# Designing a nanobody against FliW

The target is flagellar assembly factor FliW from an Acidobacteriota bacterium.

Target sequence: MTSHYTAPGEPGATNHLRVSTSFGTFDVDEAHVLTFPLGVPGFEDCRRFVLIASSAIAPLQCLQAVGDSRPSFVAIDPRRVLADYSCPLGEADDELLGRPDGVPLVWLALVSLDTAGAATVNLRAPVVINPRTMLGCQVVAAENPYPLRHALARPAVS

Starting nanobody, numbered sequentially along the chain: QVQLQESGGGLVQPGGSLRLSCAASGLTFRIVSMGWFRQAPGKEREFVAMIGWWGGGTDYADSVKGRFTISRDNGKNTVYLQMDSLKPEDTAVYYCAAIHLVRTPGGSPKFYDSWGQGTQVTVSS

Predicted complex (target, then binder):
């Protein structure tokens, strides 16, 4: 992992775990660990995740499965891609998230790179996290009209 | 996958200014952020400044805030570091760095960093 990132806080607290990601190694407070009761499709046995954010990769984030040799996912808030993005929850998803009941949810769209190297984002099946319960799931709804591979354009910054 | 080339270093008196440039080539459309690190003799490499491509903004080390400004030119895939009010403690080799995405065999992206070879900045009284 790179040295361009300022390391997060001090290691070694008894309530922390060390998490290795494609972006670095972090001490993460166990209170920040997310539980995905069904995992995600294709990775059903990965049920504990942490969400890593840094100014160095913003607005992208890293969703990291906890454990040795576990997958990392690159993600972005889909509302940064489409400002009016909206995805309704089905009853099963609502239950998995601990019945959010109006709690503002965290939405993440997973990023992929195709073989030509273009970045795309899956707006059809977003990841949703209830920050009150720390529960998450990937929503796979038949009614979602968004594409599986939406181009991720780079806007100018200065 | 991404190649970085710094330029603009040199010798300057205290209070002076320099502008560093870093040009990226290769798979530049995958760049997430670019920035600058520096390494003074006998010290570890330290963060200086970073600018994001996808609306990530800018970030600076406390020691350079208000004196250094990072900027970019998307048309040239180039970042600049304007260094004003230079001090002897700014003397270092300045390295350009880029965070970019690389494709794994399954199509999942990972973050990866590339580094330039460095350019010397000397602030001498």
């Amino acid at each position: 992992m790179t040295s361009h990132y300022t390391a997060p806080g001090e290691p070694g607290a008894t309530n922390h775990l060390r998490v290795s990601t494609s972006f670095g190694t972090f001490d993460v407070d166990e209170a920040h660990v997310l539980t995905f009761p069904l995992g995600v499709p294709g990775f059903e046995d990965c049920r504990r995740f942490v969400l890593i954010a840094s100014s160095a990769i913003a607005p992208l984030q890293c969703l990291q499965a906890v454990g040795d040799s576990r997958p990392s996912f690159v993600a972005i808030d889909p509302r940064r891609v489409l400002a009016d993005y909206s995805c309704p929850l089905g009853e099963a998803d609502d239950e998995l998230l601990g019945r959010p009941d109006g709690v503002p949810l965290v939405w993440l769209a997973l990023v992929s790179l195709d073989t030509a190297g273009a970045a795309t984002v899956n707006l059809r099946a977003p990841v949703v996290i209830n920050p009150r319960t720390m529960l998450g799931c990937q929503v796979v709804a038949a009614e979602n009209p968004y594409p599986l591979r939406h181009a991720l354009a780079r806007p100018a910054v200065s | 996958q991404v190649q970085l080339q710094e330029s603009g270093g040199g010798l300057v008196q205290p209070g002076g200014s320099l502008r560093l440039s870093c040009a990226a080539s290769g798979l530049t459309f995958r760049i997430v952020s670019m920035g600058w690190f520096r390494q003074a003799p006998g010290k570890e490499r330290e963060f200086v400044a970073m600018i994001g491509w996808w609306g990530g903004g800018t970030d600076y080390a406390d020691s350079v805030k208000g004196r250094f400004t990072i900027s970019r030119d998307n048309g040239k895939n180039t970042v600049y570091l304007q260094m004003d009010s230079l001090k002897p403690e700014d003397t270092a080799v300045y390295y350009c760095a880029a965070i970019h995405l690389v494709r794994t065999p399954g199509g999942s992206p990972k973050f990866y960093d590339s580094w330039g070879q460095g350019t010397q900045v000397t602030v001498s009284s």

Every structure and outcome here is computed, and no binding has been measured.

## Design 1: G55R, P109D, D113E

Problem: Binder P109, in CDR3, rests on target V74, V111, S112 and L113. Binder G55 (CDR2) grazes target R80 and P155, and binder D113 (CDR3) grazes target T2. What do three charged replacements do?

Solution: The design ranks far worse, with no reliably placed complex, so the start remains the working design. Aspartate may suit the greasy patch poorly, or arginine may repel target R80, but neither swap is isolated.

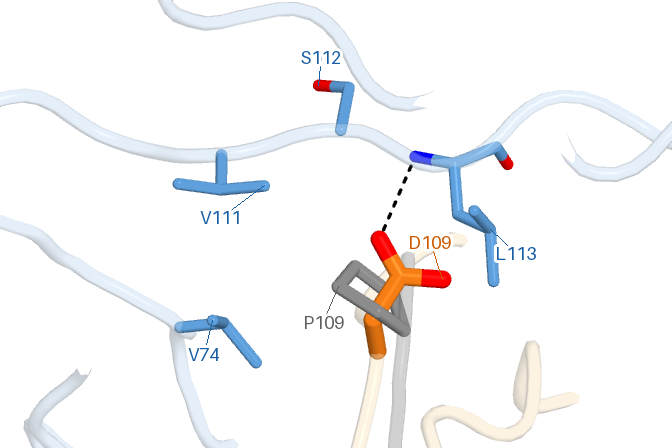
P109D beside target V74, V111, S112 and L113, with the old side chain gray, the new one orange and target residues blue. Each close-up shows one of several predicted models, with close polar atoms joined by dashes; only those that persist from model to model count as bonds in the text.

## Design 2: W54P, L101F

Problem: Binder W54 (CDR2) covers target P59, L60, L152, R154 and P155, while binder L101 (CDR3) meets target L60, V74 and L113. Can proline and phenylalanine stand in?

Solution: The pair ranks far worse and is dropped. No dependable binding mode emerges; proline may distort CDR2, or phenylalanine may crowd the leucine's site.

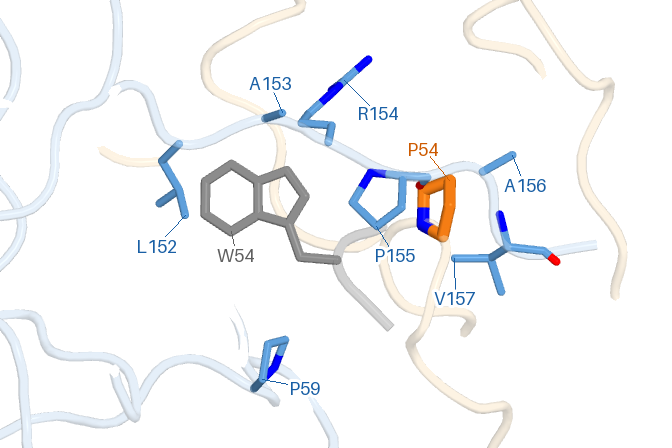
W54P laid onto the earlier pose, near target P59, L152, R154 and P155.

## Design 3: Y112K, D113L

Problem: In the binder's CDR3, Y112 has no lasting target contact and D113 only brushes target T2. Does changing them matter?

Solution: This design ranks better and becomes the working design. Neither new residue touches the target consistently. Binder F111 gains target C62 and binder K110 loses target S22, which hints at a loop adjustment without explaining the gain.

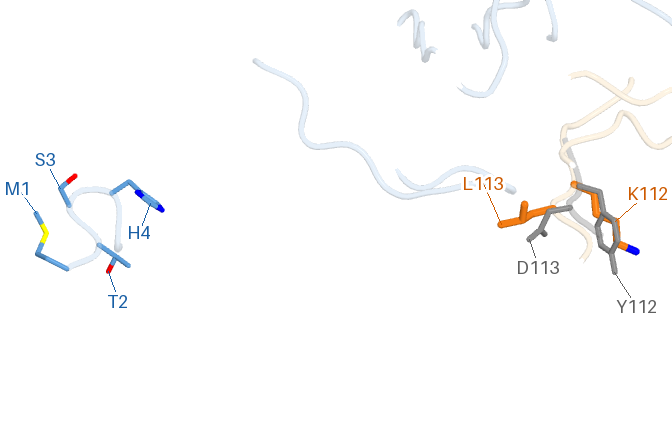
D113L and Y112K near target M1, T2, S3 and H4.

## Design 4: G55E, G57N, S108Y

Problem: Binder G55 skims target P155, while binder G57 (CDR2) and S108 (CDR3) make no regular contact. What happens with larger side chains?

Solution: The ranking is better, and all three swaps carry forward. Binder E55 lies against target A58 and P59 and forms a salt bridge with R80. Binder N57 hydrogen-bonds to the target S55 backbone, and binder Y108 reaches target F43 and P71. Any of these added contacts could contribute.

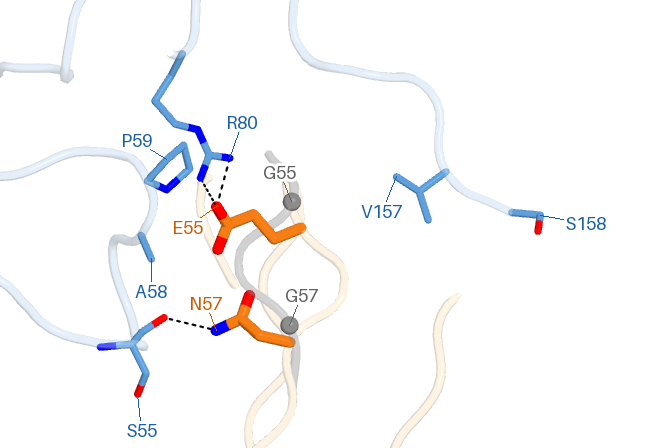
G55E and G57N with target S55, A58, P59 and R80.

## Design 5: R30I, W54A

Problem: Binder R30 (CDR1) lightly touches target G117 and R154. Binder W54 spans target P59, I76, L152, R154 and P155. How do isoleucine and alanine fare?

Solution: The design ranks about the same and is not kept. Binder A54 only grazes target P155, and the salt bridge goes. However, binder I30 meets target L113 and A119, and binder W53 picks up target P59, L60 and L152, possibly compensating.

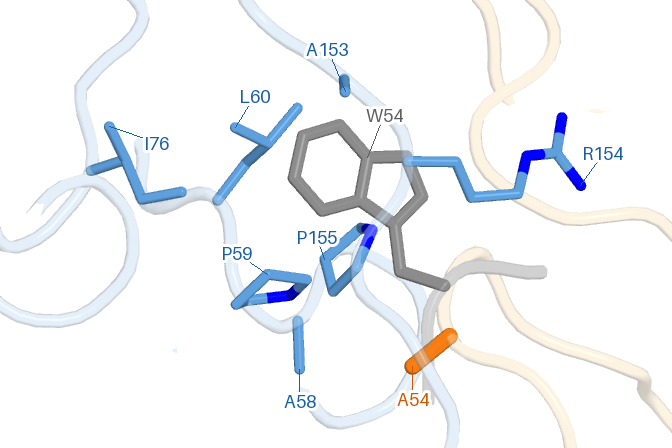
W54A near target P59, L60, I76, R154 and P155.

## Design 6: W54I, P109S

Problem: Binder W54 still covers the target's P59 patch, and binder P109 sits on target V74 and V111 through L113. What follows when both rings go?

Solution: The ranking holds level, and the working design stays. Binder I54 contacts target P59, L60 and P155. Binder S109 loses target V74 but hydrogen-bonds to the V111 backbone. Neither ring appears essential.

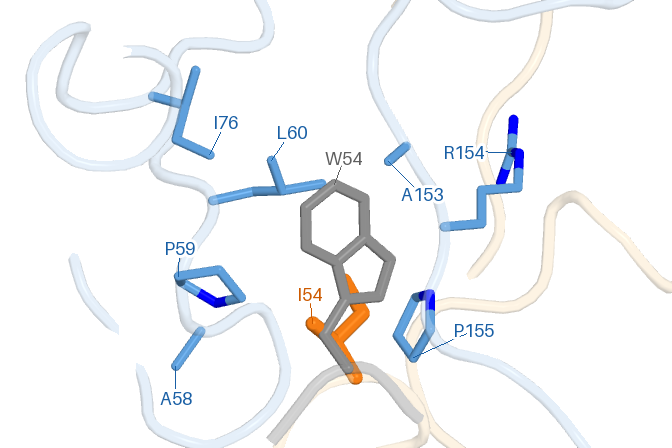
W54I near target P59, L60, I76 and P155.

## Design 7: V32G, S33G

Problem: In CDR1, binder V32 leans on target I57 and L60, and binder S33 touches target A56 and hydrogen-bonds to its backbone. Can glycines serve?

Solution: They rank worse and are discarded. Binder G33 still bonds to target A56 through its backbone, but G32 only skims target A56 and I57. Binder L101 also loses target L60. Adjacent glycines may make the loop too flexible.

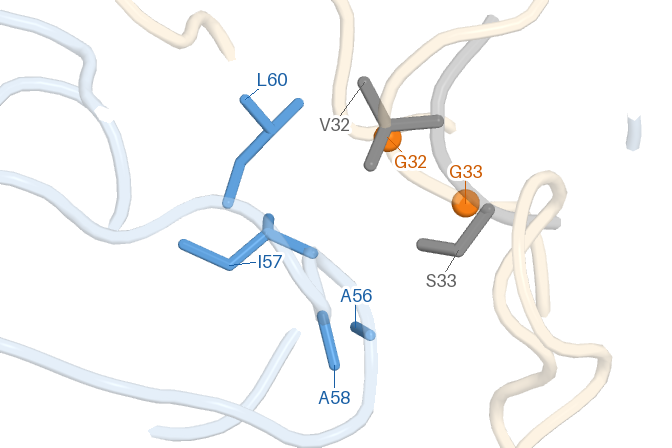
V32G and S33G beside target A56, I57, A58 and L60.

## Design 8: D59Y, F111L

Problem: Binder D59 (CDR2) brushes target S55. Binder F111 (CDR3) nestles among target F23, I57, L60, Q61, C62 and V74, with a backbone hydrogen bond to S22. What do tyrosine and leucine change?

Solution: The rank hardly moves, so neither is adopted. Binder L111 retains target S22, F23, I57 and V74, and binder Y59 rests on target S55. Leucine seems to cover enough of the hydrophobic pocket, though tyrosine may offset a loss.

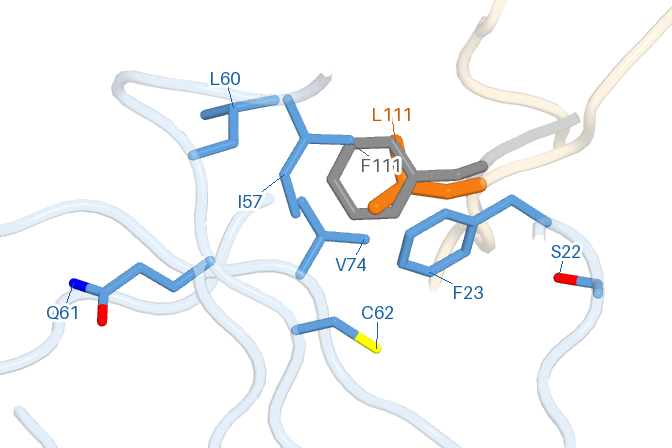
F111L among target F23, I57, L60, C62 and V74.

## Design 9: I99P, L101E, F111Y

Problem: In CDR3, binder I99 contacts target A56 and I57, binder L101 contacts target L60 and V74, and binder F111 fills the neighboring pocket. How does the cluster take these swaps?

Solution: It ranks far worse, yields no trustworthy pose and is set aside. Burying a charge or hydroxyl among nonpolar residues is probably costly, and proline may bend the loop.

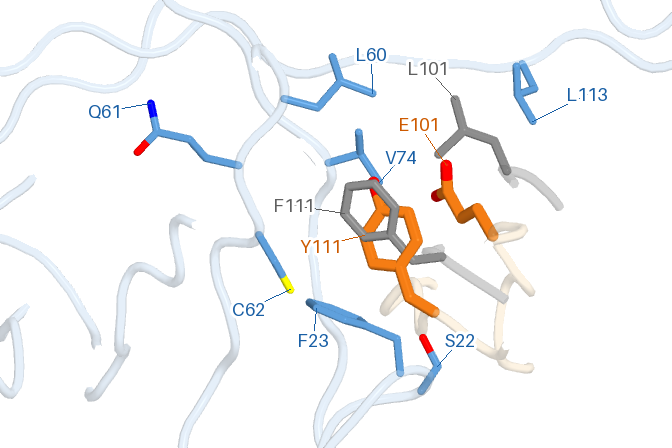
F111Y and L101E laid onto the earlier pose, near target F23, L60, V74 and L113.

## Design 10: V32A, P109A

Problem: Binder V32 touches target I57 and L60, and binder P109 touches target V74 and V111 through L113. What does alanine do at both sites?

Solution: The result ranks better and is the new working design. The pose shifts, binder A32 has no stable contact, and binder E55 loses its salt bridge. Binder A109 sits against target V74, V111 and S112, forming backbone hydrogen bonds with both valines.

Replacing proline frees a backbone NH, which may help. Serine did so too without a gain, so the methyl group or V32A may also matter.

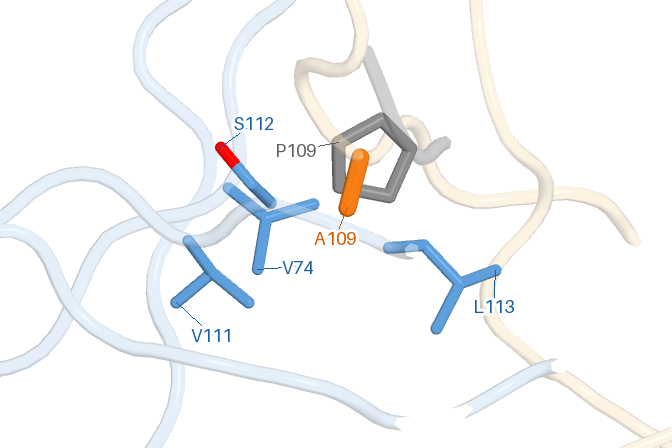
P109A beside target V74, V111, S112 and L113.

## Design 11: R30S, R103L, K110F

Problem: Binder R103 (CDR3) lies along target L113, D114 and T115, hydrogen-bonding to the L113 backbone. Binder R30 grazes target L152, and binder K110 (CDR3) grazes target S22, S72 and V74. What if all three charges go?

Solution: The design ranks roughly level and is not retained. Binder S30 makes no steady contact, L103 keeps only target L113, and F110 settles on target S22 and S72. That packing may balance the backbone bonds lost at binder G107 and A109.

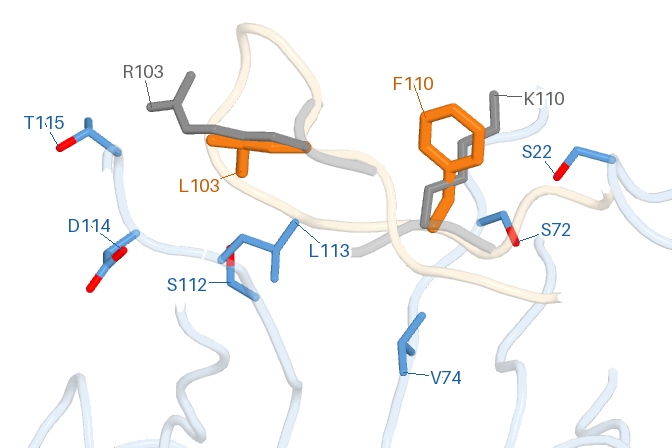
R103L and K110F near target S22, S72, L113 and D114.

## Design 12: S33H, M50E, W53F

Problem: Binder S33 hydrogen-bonds to the target A56 backbone. In CDR2, binder M50 touches target A56, and binder W53 covers target P59, L60, L152 and R154. How do the replacements compare?

Solution: They rank about the same, leaving the working design unchanged. Binder H33 preserves the hydrogen bond, F53 meets target I57, P59 and L60, and E50 only brushes target H4 and S55. The retained bond and aromatic packing may suffice.

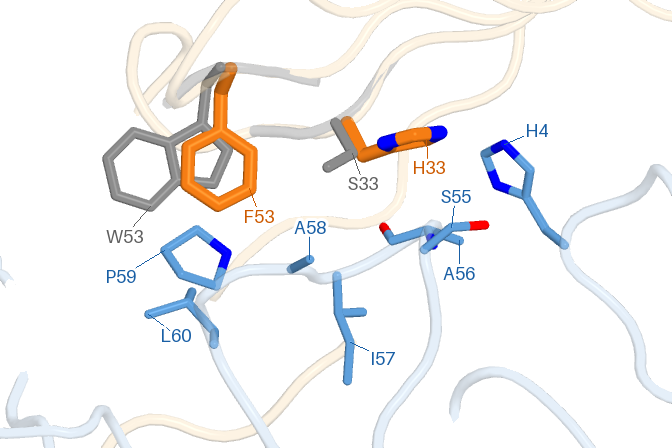
W53F and S33H near target A56, I57, P59 and L60.

## Design 13: R30T, L113E

Problem: Binder R30 skims target L152. Binder L113 now touches target F23 and shares a backbone hydrogen bond with target S22. What do threonine and glutamate bring?

Solution: No clear change in rank follows, and neither is kept. Binder T30 has no persistent contact, while E113 retains target F23 and hydrogen-bonds to target T2. This position apparently does not require a hydrophobic residue.

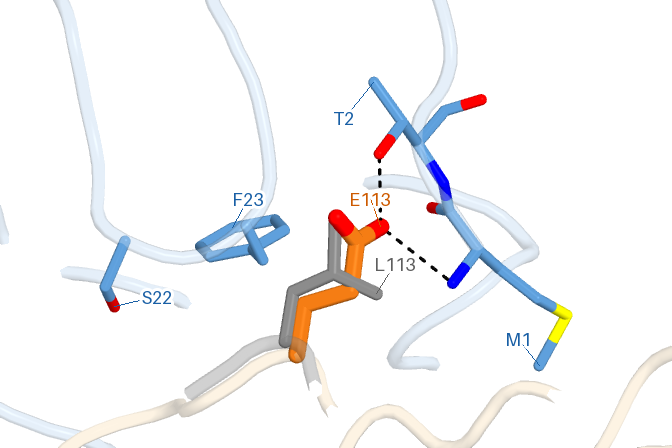
L113E near target M1, T2, S22 and F23.

## Design 14: S33F, Y108V

Problem: Binder S33 bonds to the target A56 backbone, and binder Y108 lies against target F43, F73 and L110. What happens when one grows and the other shrinks?

Solution: The design ranks worse and is dropped. Binder F33 touches target A56 without the hydrogen bond, and binder V108 reaches only target F73. Either loss could be responsible.

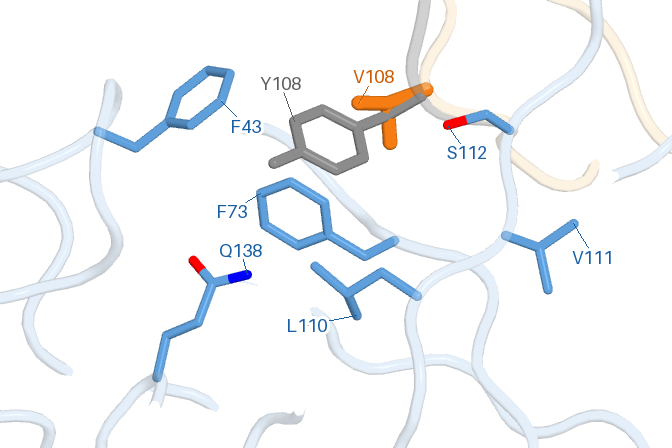
Y108V near target F43, F73 and L110.

## Design 15: I99T, F111W

Problem: Binder I99 contacts target F23 and I57, and binder F111 sits among target F23, I57, L60, C62 and V74. How do threonine and tryptophan fare?

Solution: They rank far worse, so the working design stands. Binder T99 only grazes target A56 and I57, while W111 keeps most pocket contacts but loses target C62. Thinner hydrophobic packing at 99 or excess bulk at 111 may be the cause.

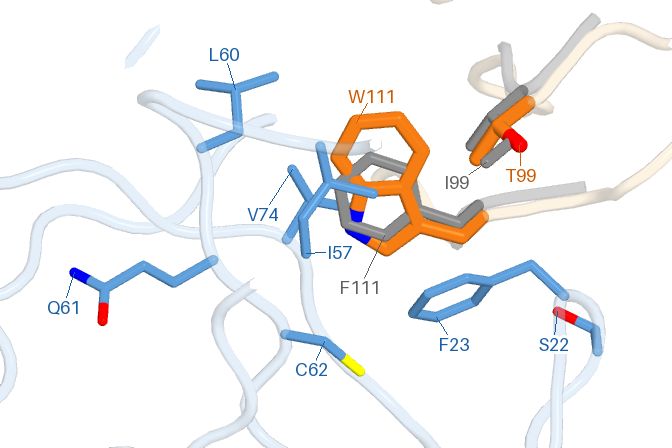
F111W and I99T among target F23, I57, L60, C62 and V74.

## The final design

Design 10 is the best overall. It carries V32A, G55E, G57N, S108Y, P109A, Y112K and D113L, ranks far better than the start and has a confidently predicted interface.

Final sequence: QVQLQESGGGLVQPGGSLRLSCAASGLTFRIASMGWFRQAPGKEREFVAMIGWWEGNTDYADSVKGRFTISRDNGKNTVYLQMDSLKPEDTAVYYCAAIHLVRTPGGYAKFKLSWGQGTQVTVSS

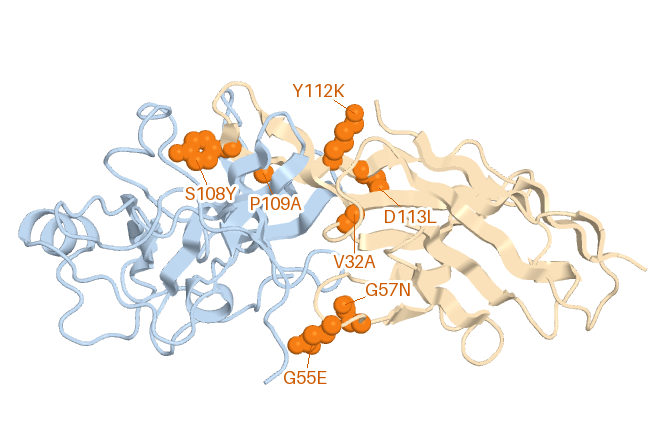
The final complex, with the target pale blue, the binder pale orange and side chains that differ from the start as orange spheres.

## What FliW wants from a binder

The predictions favor a hydrophobic CDR3 cluster against target F23, I57, L60 and V74: binder I99, L101 and F111, with leucine tolerated at 111. They also favor an aromatic at binder 108 beside target F43 and F73, and alanine at 109, whose backbone pairs with target V74 and V111.

Elsewhere, the favored features are a hydrogen bond from binder 33 to the target A56 backbone and an aromatic at binder 53 over target P59 and L60. Binder 30, 54 and 113 accept varied side chains.

The predictions argue against polar or bulkier residues in the CDR3 cluster, aspartate at 109, arginine at 55, proline at 54 or 99, and paired glycines at 32 and 33. These swaps all came in combinations, so their individual costs remain uncertain.